The starting design is an antibody Fv set against the molybdopterin synthase sulfur carrier subunit from Myxococcota, with loops from both VH and VL resting on the target's strands and neighboring loops. All the structures here are computed, and calculation, not experiment, also decides whether a mutation helps binding, hurts it or leaves it alone.

Target sequence: MGITVLYFAAARDHAGTSEERFEVAAGATVAGLRAQIEERHVALAGKLGQVRFARNERFVPETEVLADGDTVAVIPPVAGG

Starting design: VH: EVKLLESGPGLVQPSQTLSLTCTVSGFSLTDFAVSWVRQPPGKGLEWIAAIFDDGSTAYNSALKSRLSINRDTSKSQVFLKMNSLQTEDTAIYFCTRLGIYLIIKYWGPGTMVTVSS VL: DIQMTQSPPSLSASLGDKVTITCQASQDVLEFLAWYQQKPGKAPRQLIRYADKLSLGTPSRFSGSGSGRDFSFSISNVASEDIASYYCLQGLTLATFGAGTKLEIK

The predicted pose of the binder on its target:
């Protein structure tokens, strides 16, 4: 399945890009995608524990199952709100 | 397909309360936030209020004392009330669906509200 | 509240020109800024989301850039269908629109 990942704030800085494509297995969850992101970007390894994920602009838990063509946003906590 | 449709009274008198309804389809109100934006004739866009997926609300600071936003999730409806209308409240009122935080992704066609004696 | 200062308030361009519109936020809004096109009598249309990402259906001659407080929106190769008003929106805290820029073709 093809997934587009968007990186915001500090995650964008650590990934070195704001947008990226991933291929994941059928039935993959956000947790599985997170692991692939950490493998590809060593600077993000261990830093995604406090981010929020949004699937197609809906905030979701890491147990969320992904579908082909989904966009997943990686949103670190922001100061001050 | 995401759709938003505003309905309202059209013409109201000063000092009355505006009641607007937004009927949504193609998504659940428990998954996405909805906001209201208005535009006086010939003028710019002004964000008014939002109701978030968890039912929490946010209001434009200048208008907050006159505004109330609510929803009925089972009917897929969002309601805006604005008290103490003045002629300056004459505008097209848009219902919107938000993306991440308050970034607007989808717009309804808008409904015209004229405040006139 | 965050103020958005949009410049210029109006533009007159020839077909084929490149034009640039700017927005400055009074506080850091990260990349939570979008650009909208509005034609008379119509609802606005999102062209650019999250500062620099083309929304679905936006022609590639539109572009956005910036982060934090300073943002730019450009139209390369201006066409007659680009006659519209353009607005930035910050959406990090209590959404705020810029005052708008009216684009005309001379």
């Amino acid at each position: 399945m093809g997934i587009t990942v968007l990186y915001f704030a500090a995650a964008r800085d650590h990934a070195g890009t704001s947008e990226e494509r991933f291929e994941v297995a059928a039935g993959a969850t956000v947790a599985g995608l997170r692991a692939q992101i950490e493998e590809r970007h060593v600077a993000l390894a261990g830093k995604l524990g406090q981010v929020r994920f949004a699937r197609n602009e809906r905030f979701v838990p890491e147990t969320e199952v992904l579908a082909d063509g989904d966009t997943v946003a990686v949103i670190p906590p922001v100061a001050g709100g | 397909e995401v759709k938003l449709l505003e309905s309202g009274p059209g013409l109201v008198q000063p000092s009355q309360t505006l009641s607007l309804t937004c009927t949504v389809s193609g998504f659940s109100l428990t998954d996405f936030a909805v906001s209201w934006v208005r535009q006086p004739p010939g003028k710019g866009l002004e964000w008014i209020a939002a109701i978030f997926d968890d039912g929490s609300t946010a209001y434009n600071s200048a208008l907050k004392s006159r505004l109330s936003i609510n929803r009925d999730t089972s009917k897929s409806q969002v309601f805006l009330k604005m008290n103490s209308l003045q002629t300056e409240d004459t505008a097209i009122y848009f219902c919107t669906r938000l993306g991440i935080y308050l970034i607007i992704k989808y717009w309804g066609p808008g409904t015209m509200v004229t405040v006139s004696s | 509240d965050i103020q958005m200062t949009q410049s210029p308030p109006s533009l007159s361009a020839s077909l084929g020109d490149k034009v640039t519109i700017t927005c400055q936020a009074s506080q850091d809004v990260l990349e939570f800024l979008a650009w909208y096109q509005q034609k008379p009598g119509k609802a606005p249309r999102q062209l650019i989301r999250y500062a620099d990402k083309l929304s679905l259906g936006t022609p590639s001659r539109f572009s956005g850039s910036g982060s934090g407080r300073d943002f730019s929106f450009s139209i390369s190769n201006v066409a007659s269908e680009d006659i519209a008003s353009y607005y930035c929106l910050q959406g990090l805290t209590l959404a705020t629109f810029g005052a708008g820029t009216k684009l005309e073709i001379k």

Numbering runs sequentially along each chain, and binder residues carry a VH or VL prefix. VH I100, VL F32 and VL Y50 gather around the target's F8. VH R97 and VH K105 form salt bridges with target E57, while VH D31 and VH F32 lie against target R58. Two acids, VL E31 and VL D52, pair with target R12. Each variant is built from and compared with the parent sequence, meaning the best design so far.

What happens with VH F32->N + VH Y101->D + VL Y50->F? Predicted affinity falls sharply, and the variant cannot be placed reliably on the target. In the parent sequence, VH F32 rests on target E57 and R58, VH Y101 grazes target I75 and V78, and VL Y50 hydrogen-bonds to target E57. Losing two rings and a hydroxyl could hurt in several ways, but the effects cannot be separated.

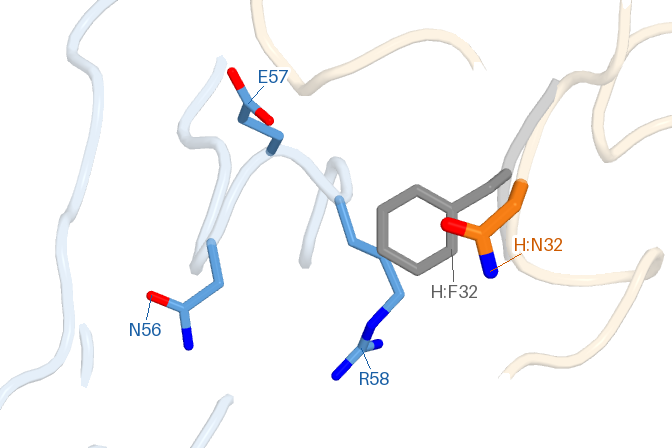
VH F32->N, overlaid on the parent's pose near target N56, E57 and R58, with the old side chain gray, the new one orange and target residues blue. The close-ups each come from a single predicted structure, whose polar contacts are dashed; the text goes by what most predictions agree on, which may be fewer bonds.

How does VH I100->M fare in CDR-H3? The modelled interaction stays about the same. Isoleucine touches target F8 and I75, and the longer methionine keeps both while reaching A54, E57, F59 and A73. The salt bridge from VH R97 to target E57 disappears, however. That loss, or the cost of ordering a flexible side chain, may offset the broader packing, and isoleucine stays.

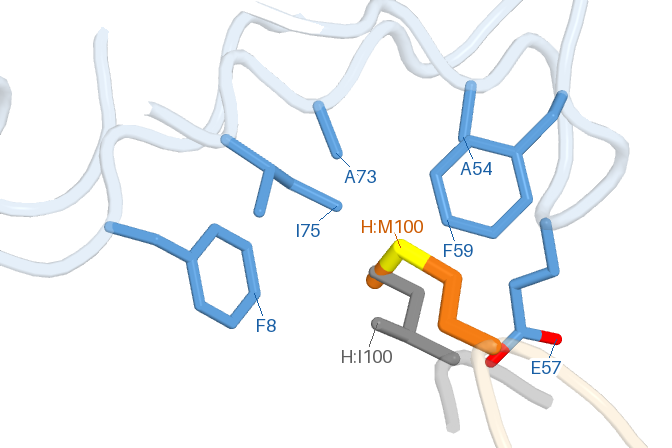
VH I100->M among target F8, A54, E57, F59, A73 and I75.

What about the next position, with VH Y101->F? This mutation is favored by the calculation and enters the parent sequence. Where tyrosine only brushes target I75 and V78, phenylalanine settles against V78. A side chain without the polar hydroxyl probably suits this greasy patch better, and the gain comes even though VH R97 loses its salt bridge to target E57.

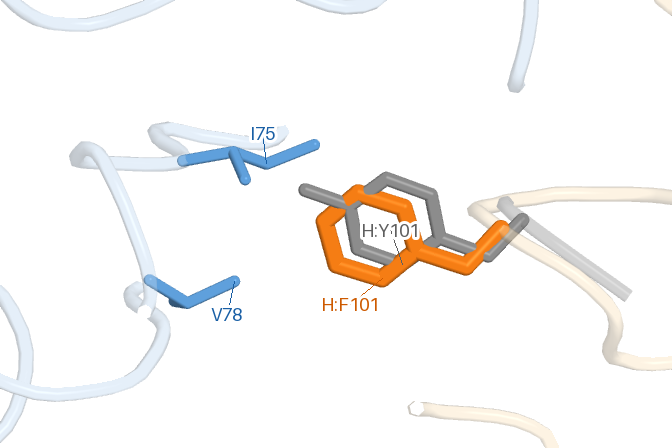
VH Y101->F beside target I75 and V78.

Does one carbon matter, as in VH I100->V? It does: the mutation is predicted to weaken binding greatly. Valine still meets target E57 and I75 but no longer reaches F8, and VH F32 slips off target E57. Isoleucine and methionine both touch the target's F8 ring, which suggests that this position needs enough length to get there.

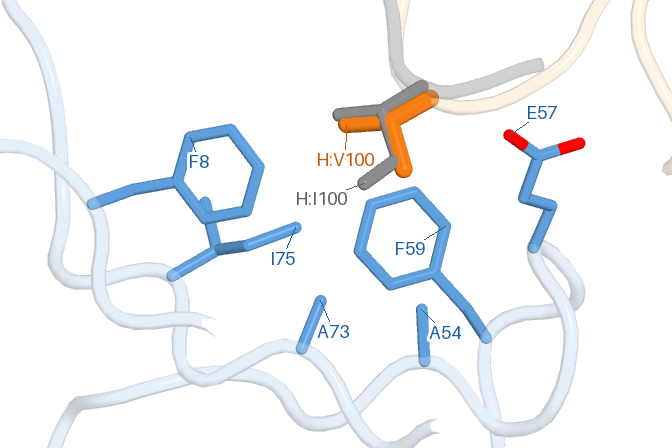
VH I100->V with nearby target residues, including F8, E57 and I75.

What does VL F32->N do in CDR-L1? The modelled interaction gets much weaker. Phenylalanine lies against target F8, and a small polar amide is probably a poor substitute for that ring-to-ring contact. No trustworthy pose emerges, so asparagine's own contacts are unknown.

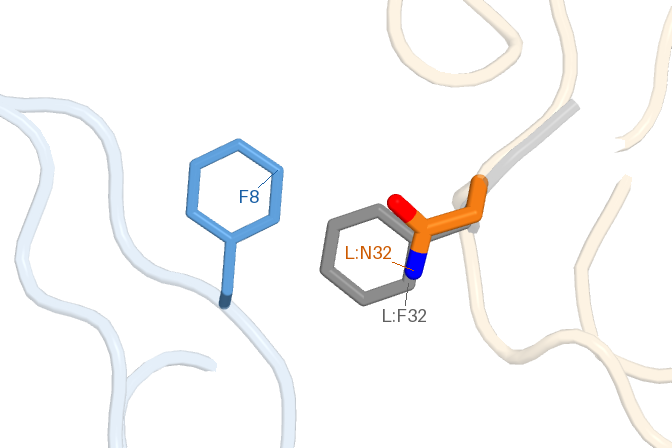
VL F32->N next to target F8.

And VL Y50->S in CDR-L2? It is strongly disfavored by the calculation, which settles on no dependable arrangement of the complex. Tyrosine does two jobs here, covering target F8 and hydrogen-bonding to target E57. Serine also has a hydroxyl, but it lacks the ring and is probably too short for either job.

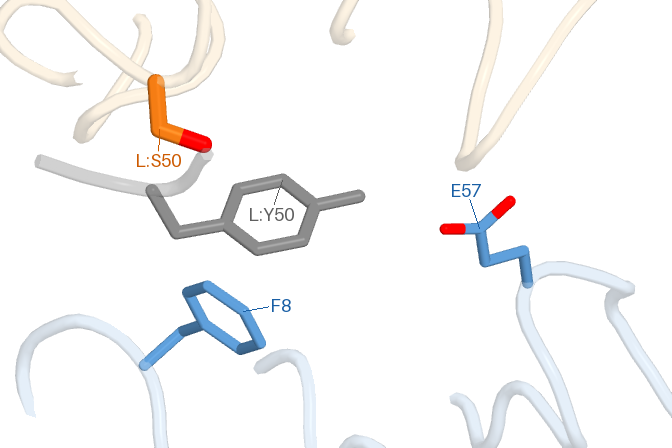
VL Y50->S with target F8 and E57.

What comes of reversing a CDR-L1 charge with VL E31->K? Predicted affinity falls steeply. The glutamate touches target F8, hydrogen-bonds to the backbone of A9 and forms a salt bridge with R12. The variant's pose is uncertain, but lysine would plausibly give up both polar links and bring a positive charge up to the target's arginine.

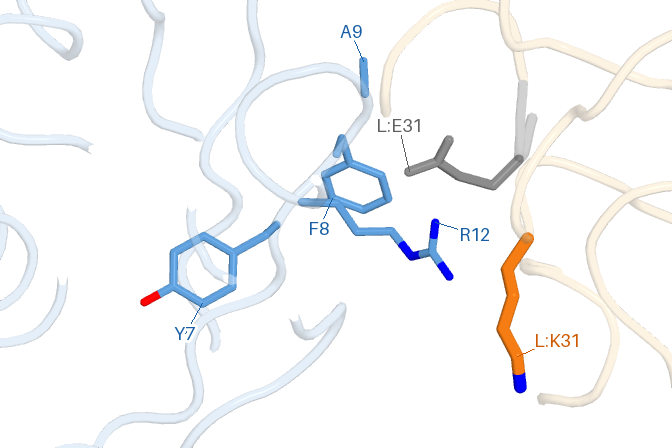
VL E31->K near target Y7, F8, A9 and R12.

How does CDR-L3 respond to the larger side chain of VL L92->W? Binding is predicted to weaken considerably. Leucine only skims target V78 and A79, whereas tryptophan makes real contact with V78. Meanwhile VL L30 loses its hold on that same valine, and VH K105 stops packing against target E57. The bulky ring may win its place by disturbing the rest of the fit.

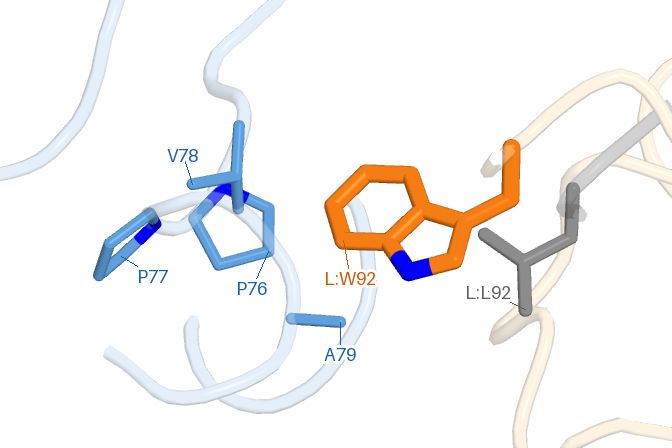
VL L92->W alongside target P76, P77, V78 and A79.

What if a ring becomes a flexible chain, in VH F101->M? Predicted affinity holds roughly level, and the parent sequence keeps phenylalanine. Both side chains rest on target V78, and the variant adds a contact between VL K53 and target E19. Nonpolar bulk seems to matter more here than aromaticity.

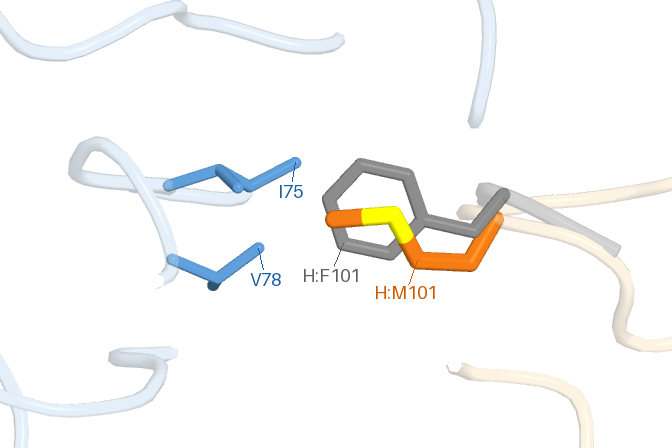
VH F101->M beside target I75 and V78.

How does VH F32->Y + VH K105->N + VL T93->H turn out? Predicted affinity rises sharply, and all three mutations join the parent sequence. In CDR-H1, VH Y32 keeps target R58 and trades packing against E57 for a hydrogen bond to the backbone of N56. VH N105 hydrogen-bonds to target E57 in place of lysine's salt bridge, and the framework residue VL R49 now pairs with that acid. VH I100 also gains target A54.

In CDR-L3, VL H93 gives up threonine's packing and backbone hydrogen bond at target G81 and only grazes A79. The reorganized polar network around target N56 and E57 is a plausible source of the gain, but no single mutation can take the credit.

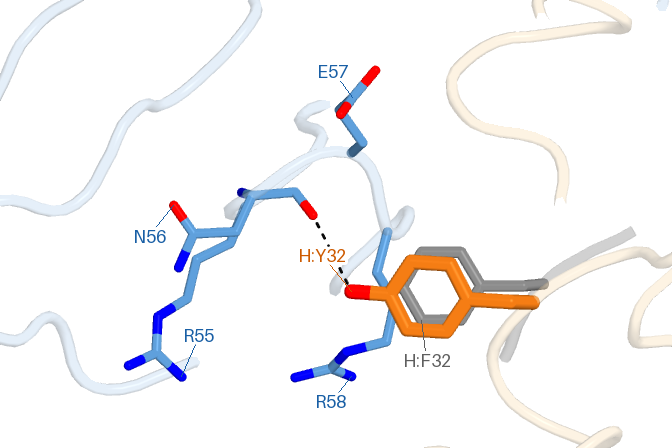
VH F32->Y with target R55, N56, E57 and R58.

What follows from VH Y32->F + VH F101->L + VL K53->F? The combination is heavily disfavored by the calculation. VH F32 cannot make the hydrogen bond to target N56, and VH L101 keeps target V78 but loses I75. In CDR-L2, VL F53 retains target L6 while dropping lysine's contacts with S18 and E19, including the hydrogen bond to S18. Elsewhere, VL L92 gains target V78 and VH I100 loses target A54. Any of these losses could contribute.

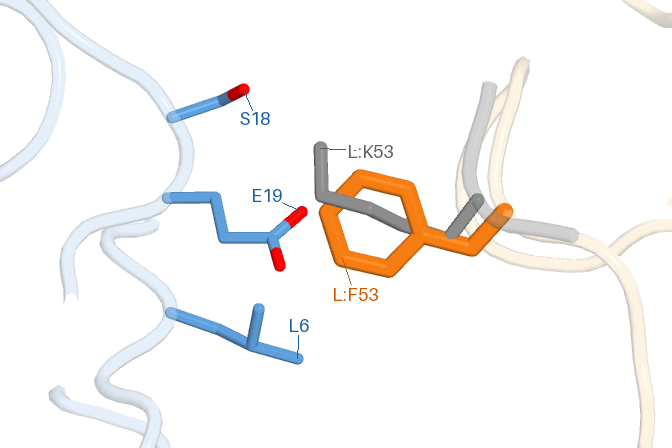
VL K53->F near target L6, S18 and E19.

Can one hydrophobic residue stand in for another in VL F32->L? Not here, since the modelled interaction gets far weaker. Leucine still touches target F8. Nearby, VL Y50 shifts its packing from target E57 to L6, and VL K53 gains a salt bridge to target E19. These contacts do not explain so large a drop, though the leucine and asparagine results together suggest that the flat ring itself matters.

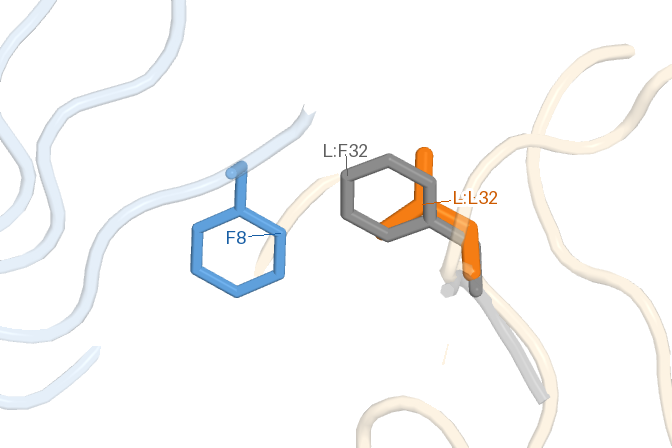
VL F32->L next to target F8.

What does adding an acid with VL L92->D bring? It brings a large fall in predicted affinity, with no reliable pose. In the current parent sequence, this leucine lies against target A79. Aspartate is costly to strip of water and would probably get little in return from such a nonpolar neighbor.

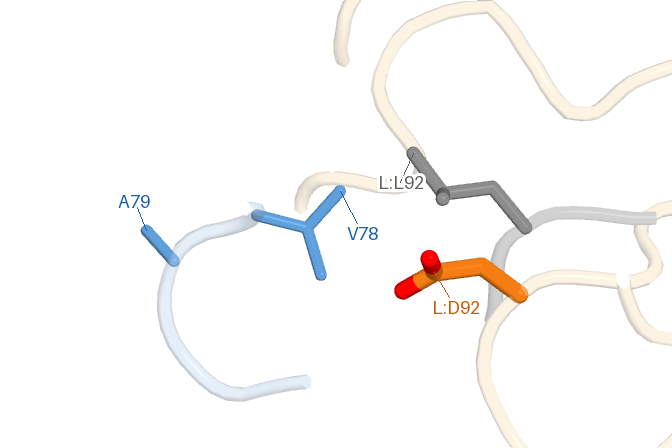
VL L92->D beside target V78 and A79.

And removing an acid from CDR-H1, with VH D31->F? The calculation is essentially indifferent, so aspartate stays. Both residues lean on target R58. An arginine can partner either a carboxylate or an aromatic face, which may be why such different side chains come out alike.

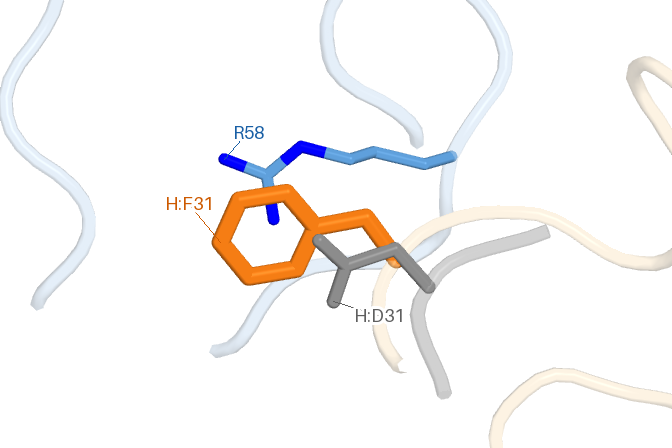
VH D31->F with target R58.

What is the effect of VH G99->D + VL L30->N + VL F32->S? Together they are predicted to weaken binding severely, and the binder's placement becomes uncertain. The VL mutations replace hydrophobic partners of target V78 and F8 with small polar residues, while the VH mutation puts an acid where glycine just brushes target E57. Earlier variants make the loss of VL F32 a likely contributor, but the other two mutations are not tested alone.

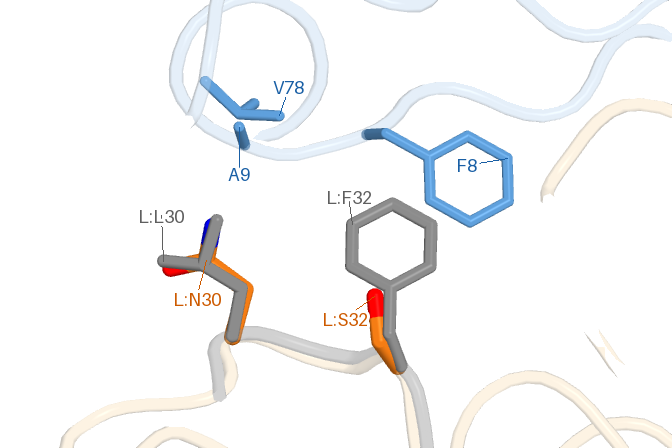
VL L30->N + VL F32->S, overlaid on the parent's pose near target F8, A9 and V78.

Does trimming a methyl group from CDR-H1 with VH A33->G change anything? Yes, the modelled interaction gets stronger, and glycine is carried forward. Neither residue makes a consistent contact with the target, so contacts offer no explanation. Glycine might let the loop around VH Y32 sit more comfortably, but that is conjecture.

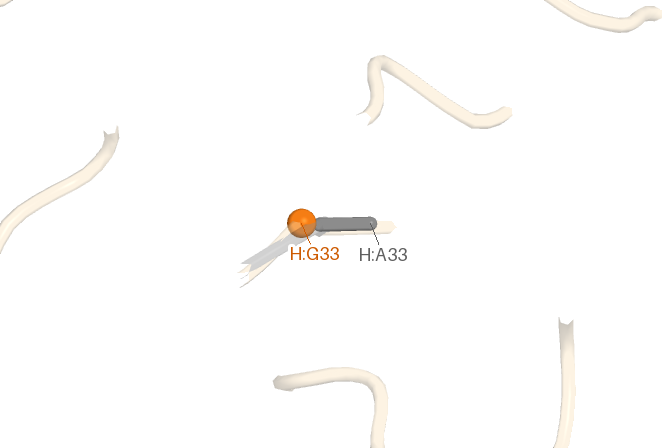
VH A33->G, with no target residue close enough to draw.

What about the framework mutation VL R49->N? Predicted affinity falls. Arginine's salt bridge to target E57 becomes a neutral hydrogen bond, VH I100 comes off target F8, and VL Y50 no longer packs against target E57. New contacts from VL Y50 to target L6 and from VL K53 to target E19 apparently do not compensate. The charge pair may help hold the surrounding interface in register.

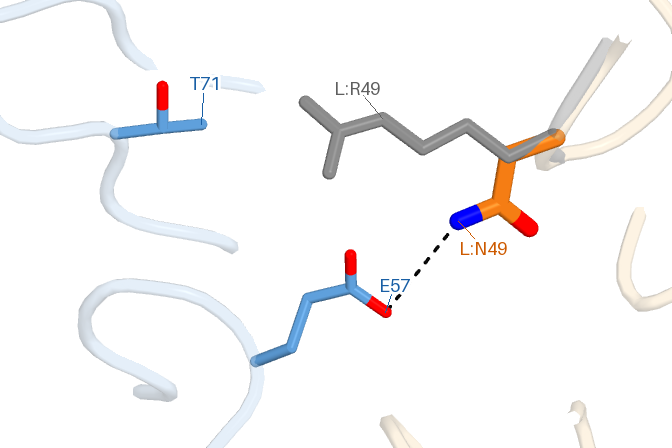
VL R49->N near target E57 and T71.

How does the design take VH Y32->A? The mutation is disfavored by the calculation. Tyrosine hydrogen-bonds to the backbone of target N56 and lies along E57 and R58, while alanine scarcely reaches E57. VH D31 gains a backbone hydrogen bond with target F59, and VH D53 picks up target R52 and F59, but VH I100 loses target A54 and VL L30 loses target V78. The rearrangement seems not to replace what tyrosine supplies.

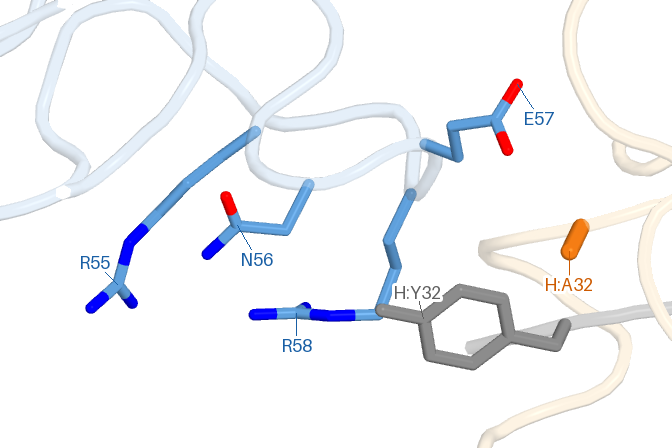
VH Y32->A with target R55, N56, E57 and R58.

The best design overall carries VH F32->Y + VH A33->G + VH Y101->F + VH K105->N + VL T93->H. It is predicted to bind much more strongly than the starting design, and its interface is modelled with confidence. In that model, VH D31 forms a salt bridge with target R58, and VL H93 hydrogen-bonds to the backbone of target G80.

Final design: VH: EVKLLESGPGLVQPSQTLSLTCTVSGFSLTDYGVSWVRQPPGKGLEWIAAIFDDGSTAYNSALKSRLSINRDTSKSQVFLKMNSLQTEDTAIYFCTRLGIFLIINYWGPGTMVTVSS VL: DIQMTQSPPSLSASLGDKVTITCQASQDVLEFLAWYQQKPGKAPRQLIRYADKLSLGTPSRFSGSGSGRDFSFSISNVASEDIASYYCLQGLHLATFGAGTKLEIK

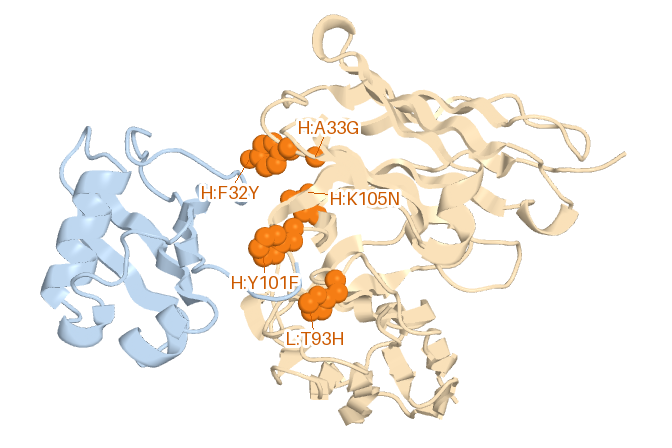
The whole final complex, with the target pale blue, the binder pale orange and side chains that differ from the start shown as orange spheres.

For this target, the predictions favor a snug hydrophobic enclosure of its F8, with aromatic rings at VL 32 and VL 50 and the reach of isoleucine or methionine at VH 100. Beside target V78, they prefer nonpolar phenylalanine or methionine to tyrosine at VH 101. Around that core they favor matched polar partners: glutamate at VL 31 for target R12 and the A9 backbone, tyrosine at VH 32 for the target's N56 backbone, and arginine at VL 49 for target E57. Asparagine at VH 105 fits that network, though it is tested only in combination, and glycine is favored at VH 33 without a steady contact.

The changes to avoid, by these calculations, are shrinking the side chains around target F8, facing target R12 with a positive charge, and replacing leucine at VL 92 with a bulky ring or an acid. Extra contacts alone do not guarantee a predicted gain, especially when existing ones are lost along the way.